Q: The target is a serine acetyltransferase from Coriobacteriia: MNECFKLYKAAHACTKGPKFVRPLAGVFRHLSQFLFACHIGSQAEIGDGCLFQHNGVGCVISEKAVIGKNCEFYQHVTVGTLRGGVPIIEDDVSIGANAVLLGNIVIHKGAKIGAGAVVLCDVPESATAVGVPARIIMTSEM

The starting design is a 66-residue minibinder: SEADELFALLSEEERERYRRRMRAEIRALLKTGAVTEAQVRTKEFREAIRRMKRVYAEAMLKMERN

Here is the predicted structure of the unmutated complex.
């Protein structure tokens, strides 16, 4: 179920190892693309407990991304660069299928990103972002 | 090893697909000079490859099988 994340962890460990082991990070990433059609940047910092539904099929996570603990990613999520910045995603964030998060933004703890949303602004703690471009819904009972 | 035990449970087609892919990946690294033949033989390199074999075997064993 979460084998893509195991490959990411192995790839990430290679980036922290001796210089001659570092090229293997790319091999782990290629294997994830081969097996799951999933691209998670090997240098991305991703906390424990994250779950990539459907083994992250169609996901693209930038090498520069910083992601907290216990986040959930559905299929076809993009976390990418805009104007040199990449999103910071805090703990306990849930990101719906086909969402696109770009640029120097912060997705605060417990936020929920609606399916198909294009998020170009910060999302407050426990808030929900939906739509293209995303707007913030501060409903506490979602 | 656990990786070898899990890998042995795969079909010959699944095992050969992995081997063919891995040979291609390592050959590419050698061709570009990213690694040397000596480096491929190191304990660290072999351990990383074994970990990769384990994840592949786990993934294949979890897929629907007929």
């Amino acid at each position: 179920m979460n084998e893509c994340f195991k490959l990411y962890k192995a790839a990430h460990a290679c980036t922290k190892g001796p210089k001659f082991v570092r090229p293997l990070a790319g091999v782990f990433r290629h294997l994830s693309q081969f097996l799951f059609a999933c691209h998670i940047g090997s240098q991305a910092e991703i906390g424990d407990g994250c779950l990539f539904q459907h083994n992250g099929v169609g996901c693209v996570i930038s090498e520069k991304a910083v992601i907290g603990k216990n986040c959930e990613f559905y299929q076809h999520v993009t976390v990418g660069t805009l104007r040199g910045g990449v999103p910071i995603i805090e703990d306990d964030v849930s990101i719906g299928a086909n969402a696109v998060l770009l640029g120097n933004i912060v997705i605060h703890k417990g936020a929920k990103i609606g399916a198909g949303a294009v998020v170009l602004c910060d999302v407050p703690e426990s808030a929900t972002a939906v739509g293209v471009p995303a707007r913030i819904i501060m409903t506490s009972e979602m | 090893s656990e990786a070898d035990e899990l890998f042995a449970l795969l079909s010959e087609e699944e095992r050969e697909r992995y081997r063919r892919r891995m040979r291609a990946e390592i050959r590419a690294l050698l061709k570009t000079g990213a690694v040397t033949e000596a480096q491929v033989r190191t304990k660290e390199f072999r351990e990383a490859i074994r970990r990769m074999k384990r994840v592949y075997a786990e993934a294949m064993l979890k897929m629907e099988r007929n």

How does it sit?

A: Every structure here is a computed model of the pair, and every binding outcome is a prediction rather than a measurement. The binder lies against a helical, largely nonpolar surface. Its helix 2 meets target Pro23, Val27 and His30, and helix 3 reaches target Phe20. Helix 4 runs from there across target Leu24, Phe28, Leu31 and Leu35, ending in salt bridges with target Lys6 and Glu3.

Q: Each mutant faces the incumbent, the best design so far. Binder Arg21, in helix 2, grazes target His30 and Phe34. What's the likely effect of R21M?

A: Likely no real change in binding, so the start remains the incumbent. Met21 rests against target Leu31 and Phe34, and binder Met63 picks up target Phe36, but these nonpolar contacts bring no evident benefit.

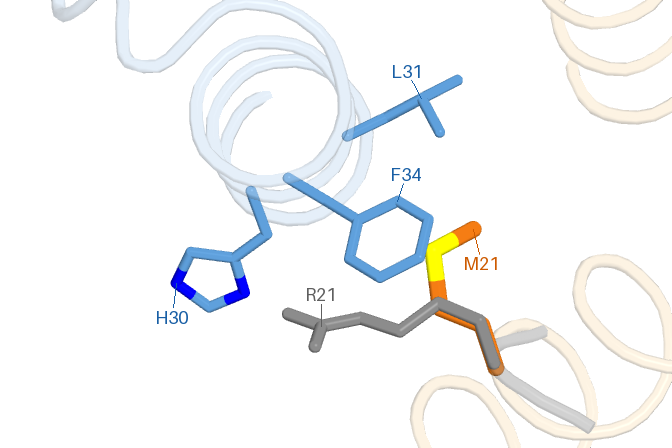
R21M, with the old side chain gray, the new one orange, and target His30, Leu31 and Phe34 blue. Dashes in these pictures mark polar contacts in a single prediction; the text goes by what most predictions agree on, which may be fewer bonds.

Q: Binder Met52, in helix 4, lies against target Val27, Phe28 and Leu31. True or false: with M52A, the binder no longer binds as well as the incumbent.

A: False; it is predicted to bind about as well, and the edit is set aside. Ala52 keeps only target Phe28, which suggests that methionine's longer reach adds little overall.

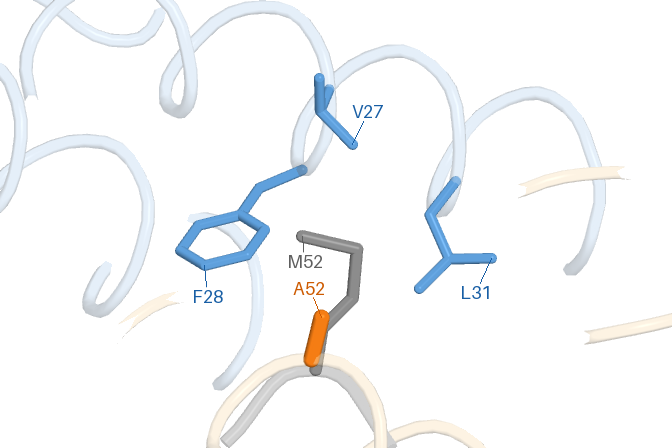
M52A beside target Val27, Phe28 and Leu31.

Q: Binder Glu58, in helix 4, forms the salt bridge with target Lys6. What's the binding verdict on E58T?

A: Indifferent: no real change is predicted, so Glu58 stays. Thr58 only brushes target Glu3, and binder Lys62 loses its packing against that residue. The bridge to target Lys6 seems dispensable, perhaps because water competes for both charges.

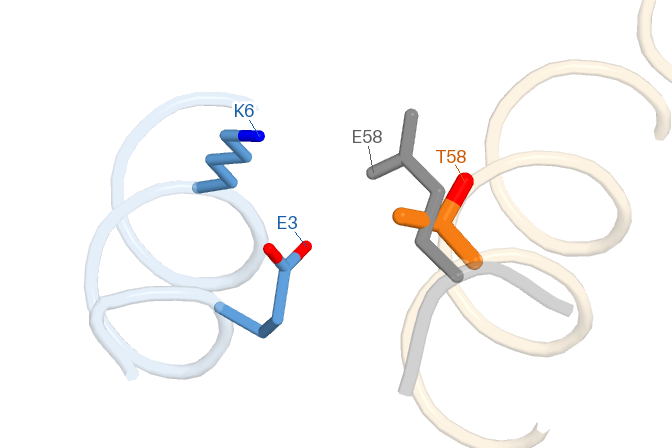
E58T beside target Glu3 and Lys6.

Q: Binder Glu25, in helix 2, contacts target Val27 and His30 and hydrogen-bonds to the histidine. What's the likely effect of E25V?

A: Likely a loss in binding, so Glu25 stays. The mutant has no reliable modelled placement, leaving its contacts unknown. Valine's short, branched side chain cannot make that hydrogen bond, a plausible cause.

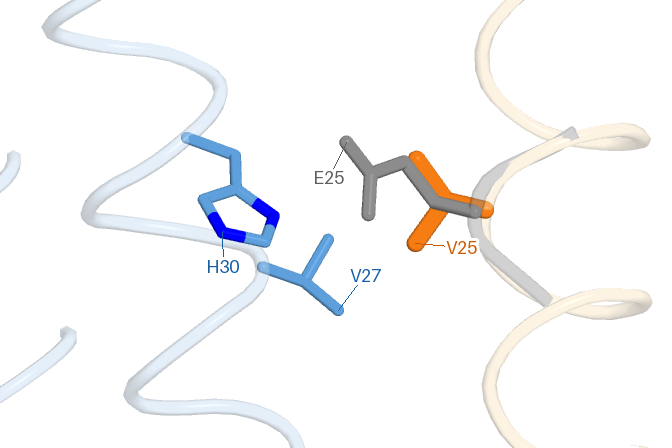
E25V laid onto the earlier design's pose, with target Val27 and His30.

Q: Binder Tyr56, in helix 4, leans on target Leu31 and Leu35. True or false: Y56F weakens binding.

A: False; predicted binding is much the same, and Tyr56 is retained. Phe56 meets the same leucines, while binder Arg21 settles against target Phe34. The ring probably does the work, with little help from the hydroxyl.

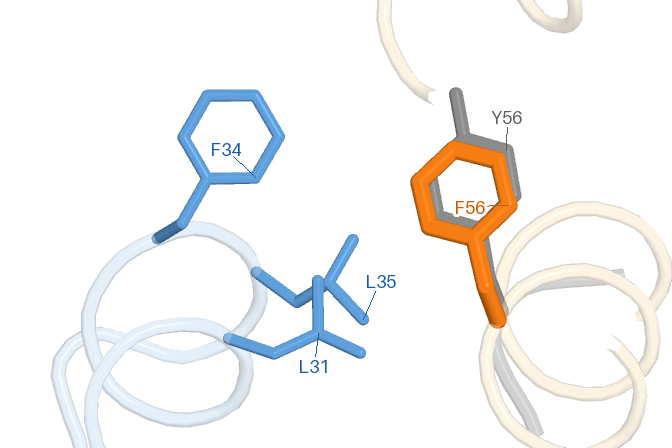
Y56F beside target Leu31, Phe34 and Leu35.

Q: Binder Met22, in helix 2, touches target Val27. What's the verdict on M22R?

A: Indifferent: computed binding hardly moves, and the incumbent stands. Arg22 finds no lasting partner on the target, so the methionine contact appears to matter little.

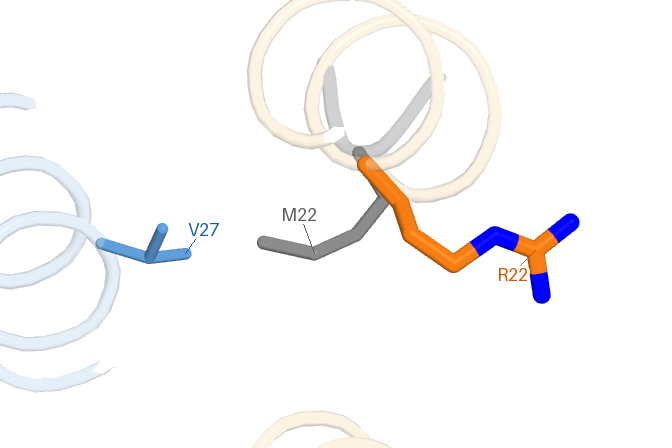
M22R beside target Val27.

Q: Binder Leu29, also in helix 2, sits against target Pro23 and Val27. What's the likely effect of L29F?

A: Likely weaker binding, so Leu29 stays. The prediction cannot place this mutant with any certainty. A bulky, rigid ring may fit poorly where leucine sits, though there are no dependable contacts to confirm that.

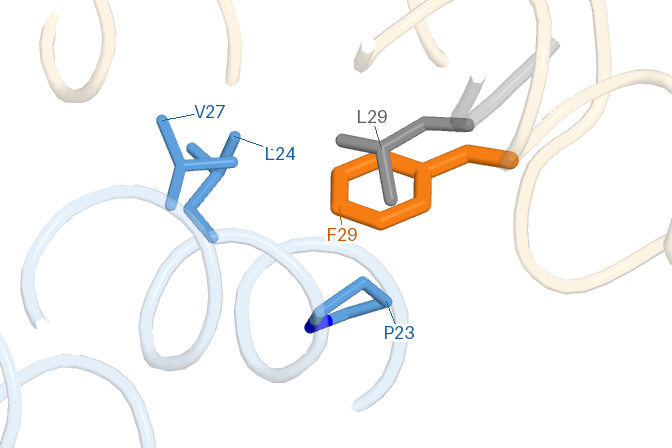
L29F beside target Pro23, Leu24 and Val27.

Q: Back to binder Met52, against target Val27, Phe28 and Leu31. True or false: the M52I mutant binds less well than the incumbent.

A: False; it is expected to bind about equally, and the edit is not kept. Ile52 holds target Val27 and Phe28 but gives up Leu31. In this design, the position seems to accept nonpolar side chains of quite different sizes.

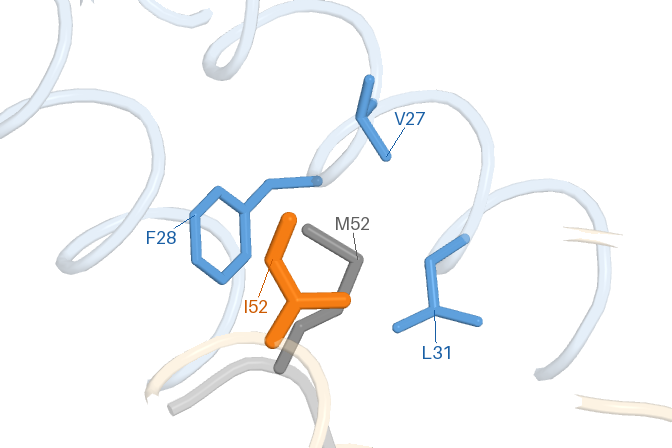
M52I beside target Val27, Phe28 and Leu31.

Q: Binder Gln39, in helix 3, rests on target Phe20. What's the binding verdict on Q39E?

A: Favorable: stronger predicted binding, and this mutant becomes the incumbent. Glu39 still rests on target Phe20, and binder Arg21 gains packing against target Phe34. Glutamate keeps glutamine's shape while adding a negative charge, which might steady the binder or shift its seating. The local contacts don't explain the gain.

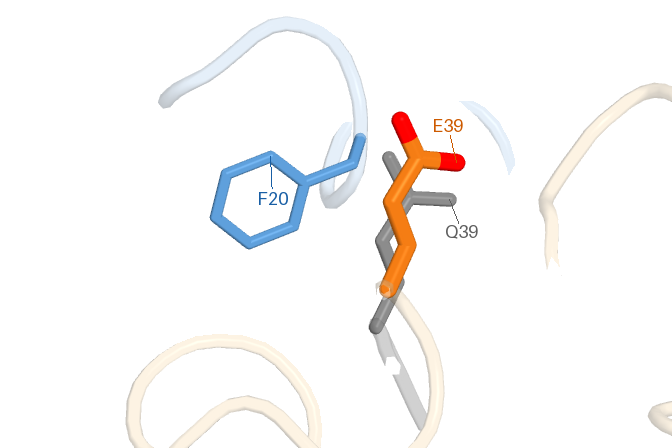
Q39E beside target Phe20.

Q: In this incumbent, binder Leu29 touches just target Pro23. What's the likely effect of L29M?

A: Likely a loss in binding, so leucine is kept. Met29 reaches target Pro23, Leu24 and Val27, but binder Phe45 comes away from target Phe20. Since phenylalanine also fares worse at this position, leucine's particular shape may seat the neighboring interface better than either replacement.

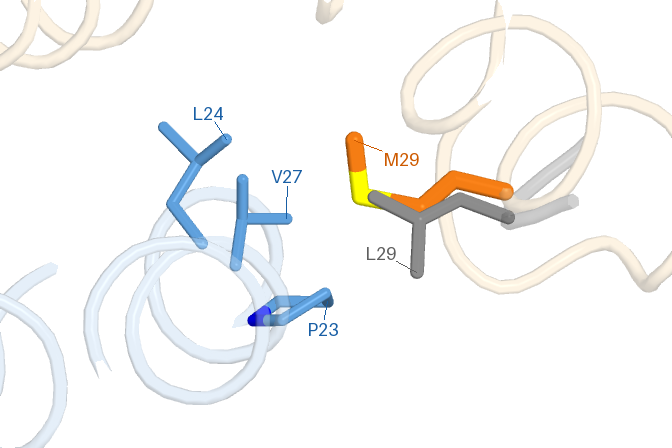
L29M beside target Pro23, Leu24 and Val27.

Q: Binder Met52 still spans target Val27, Phe28 and Leu31. True or false: with Q39E in place, M52A leaves binding weaker than the incumbent's.

A: False; it is predicted to bind far better now, so the incumbent carries both edits. Ala52 touches only target Phe28, but elsewhere binder Leu29 gains target Val27, binder Ala48 gains target Phe28, and binder Val55 gains target Glu3. A small, helix-friendly residue may let the surfaces settle together. The same edit is neutral in the starting design, so its benefit appears to depend on binder Glu39.

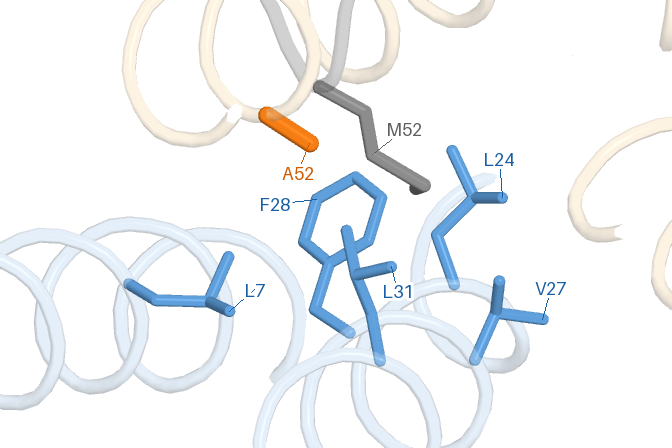
M52A among target Leu7, Leu24, Val27, Phe28 and Leu31.

Q: Binder Arg17, in helix 2, skims target Phe34, and binder Ala34, in a loop, lies against target Pro23. What's the verdict on R17T and A34Q together?

A: Favorable: binding is predicted to strengthen, and both join the incumbent. Binder Thr17 sits against target Phe34, while binder Gln34 only grazes target Pro23. Binder Leu29 loses target Val27, and binder Val35 loses target Pro23. Threonine's methyl group may suit the aromatic ring, but neither edit appears alone, so neither can take the credit.

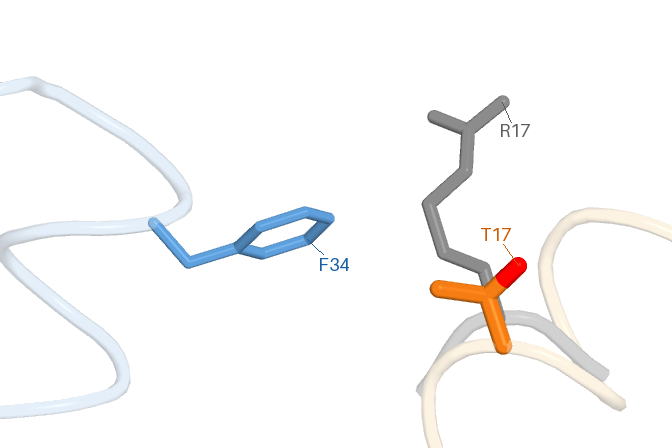
R17T beside target Phe34.

Q: Binder Ile49, in helix 4, contacts target Leu24. What's the likely effect of I49L?

A: Likely no real change in binding, so Ile49 stays. Leu49 keeps that contact, and binder Val55 adds target Leu7. The two isomers probably cover this nonpolar spot about equally well.

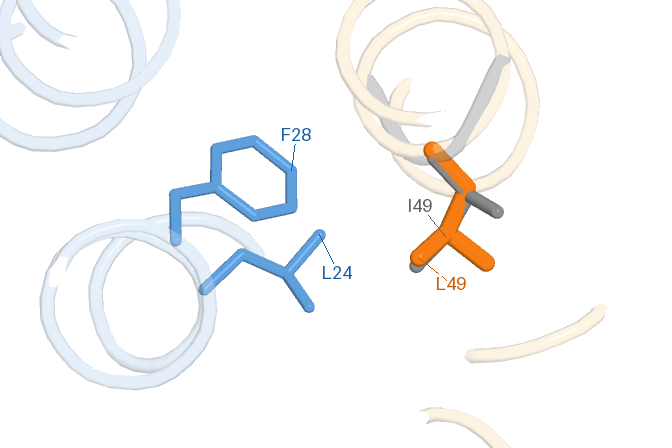
I49L beside target Leu24 and Phe28.

Q: Binder Arg21 now lies against target Phe34. True or false: R21M weakens this incumbent's binding.

A: True; it is predicted to bind far less well, and Arg21 stays. Met21 again meets target Leu31 and Phe34, binder Val55 gains target Leu7, and binder Glu58 no longer sits near the like charge of target Glu3. Those changes look helpful and don't account for the loss. Since the edit is neutral in the starting design, arginine may matter more after the intervening edits, perhaps because nearby binder Arg17 is gone.

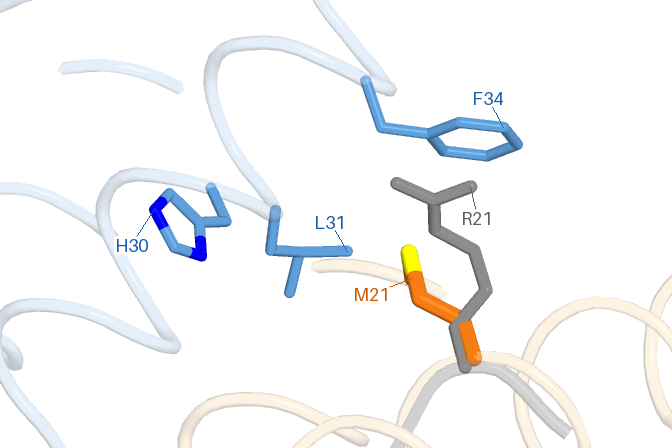
R21M beside target His30, Leu31 and Phe34.

Q: Binder Glu25 still touches target Val27 and hydrogen-bonds to target His30. What's the binding verdict on E25F?

A: Unfavorable: much weaker predicted binding, so Glu25 is retained. No trustworthy bound arrangement emerges. Both a small and a large nonpolar replacement do worse, which suggests that the polar link to the histidine is what counts.

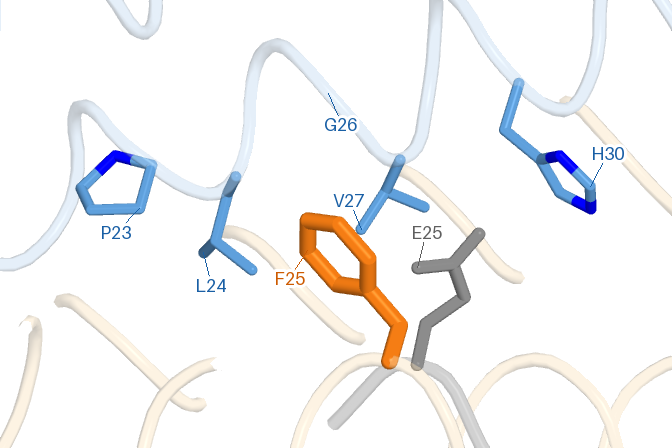
E25F with target Pro23, Leu24, Gly26, Val27 and His30.

Q: Binder Ala28, in helix 2, has no consistent contact with the target. What's the likely effect of A28G?

A: Likely no real change in binding, and Ala28 stays. Gly28 also lacks a steady partner. Glycine tends to loosen helices, but any such cost doesn't show here.

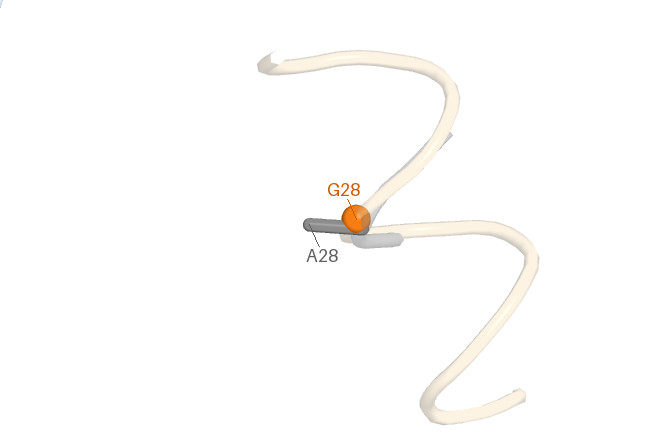
A28G, with no target residue close enough to be drawn.

Q: Which design is best overall?

A: The one carrying R17T, A34Q, Q39E and M52A. It has a confidently modelled interface and is predicted to bind far better than the start: SEADELFALLSEEERETYRRRMRAEIRALLKTGQVTEAEVRTKEFREAIRRAKRVYAEAMLKMERN

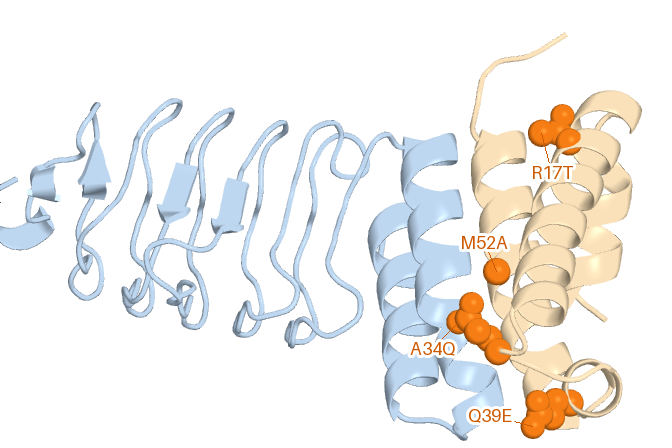
The final complex, with the target pale blue, the binder pale orange, and side chains that differ from the start as orange spheres.

Q: What does this target want from a binder?

A: The predictions favor a closely fitted nonpolar face with selected polar partners. On binder helix 4, Phe45 and Ile49 cover target Leu24, Ala48 and Ala52 meet target Phe28, and Tyr56 and Ala59 cover target Leu35. Leucine also serves at binder position 49, and phenylalanine at 56. Alanine is favored at 52 when binder Glu39 is present, lying against target Phe20 alongside binder Thr42, Glu44 and Phe45.

On helix 2, they favor a hydrogen-bonding glutamate at 25 for target His30, leucine at 29 for target Pro23, and arginine at 21 for target Phe34. Binder Thr17 and Gln34 are supported only as a pair. Binder Glu58 and Lys62 bridge to target Lys6 and Glu3, though the former bridge looks optional in the starting design.

The predictions disfavor valine or phenylalanine at binder position 25, phenylalanine or methionine at 29, and methionine at 21 in the final design. Extra contacts alone are a poor guide, and an edit that is neutral in one design can help or hurt greatly in another.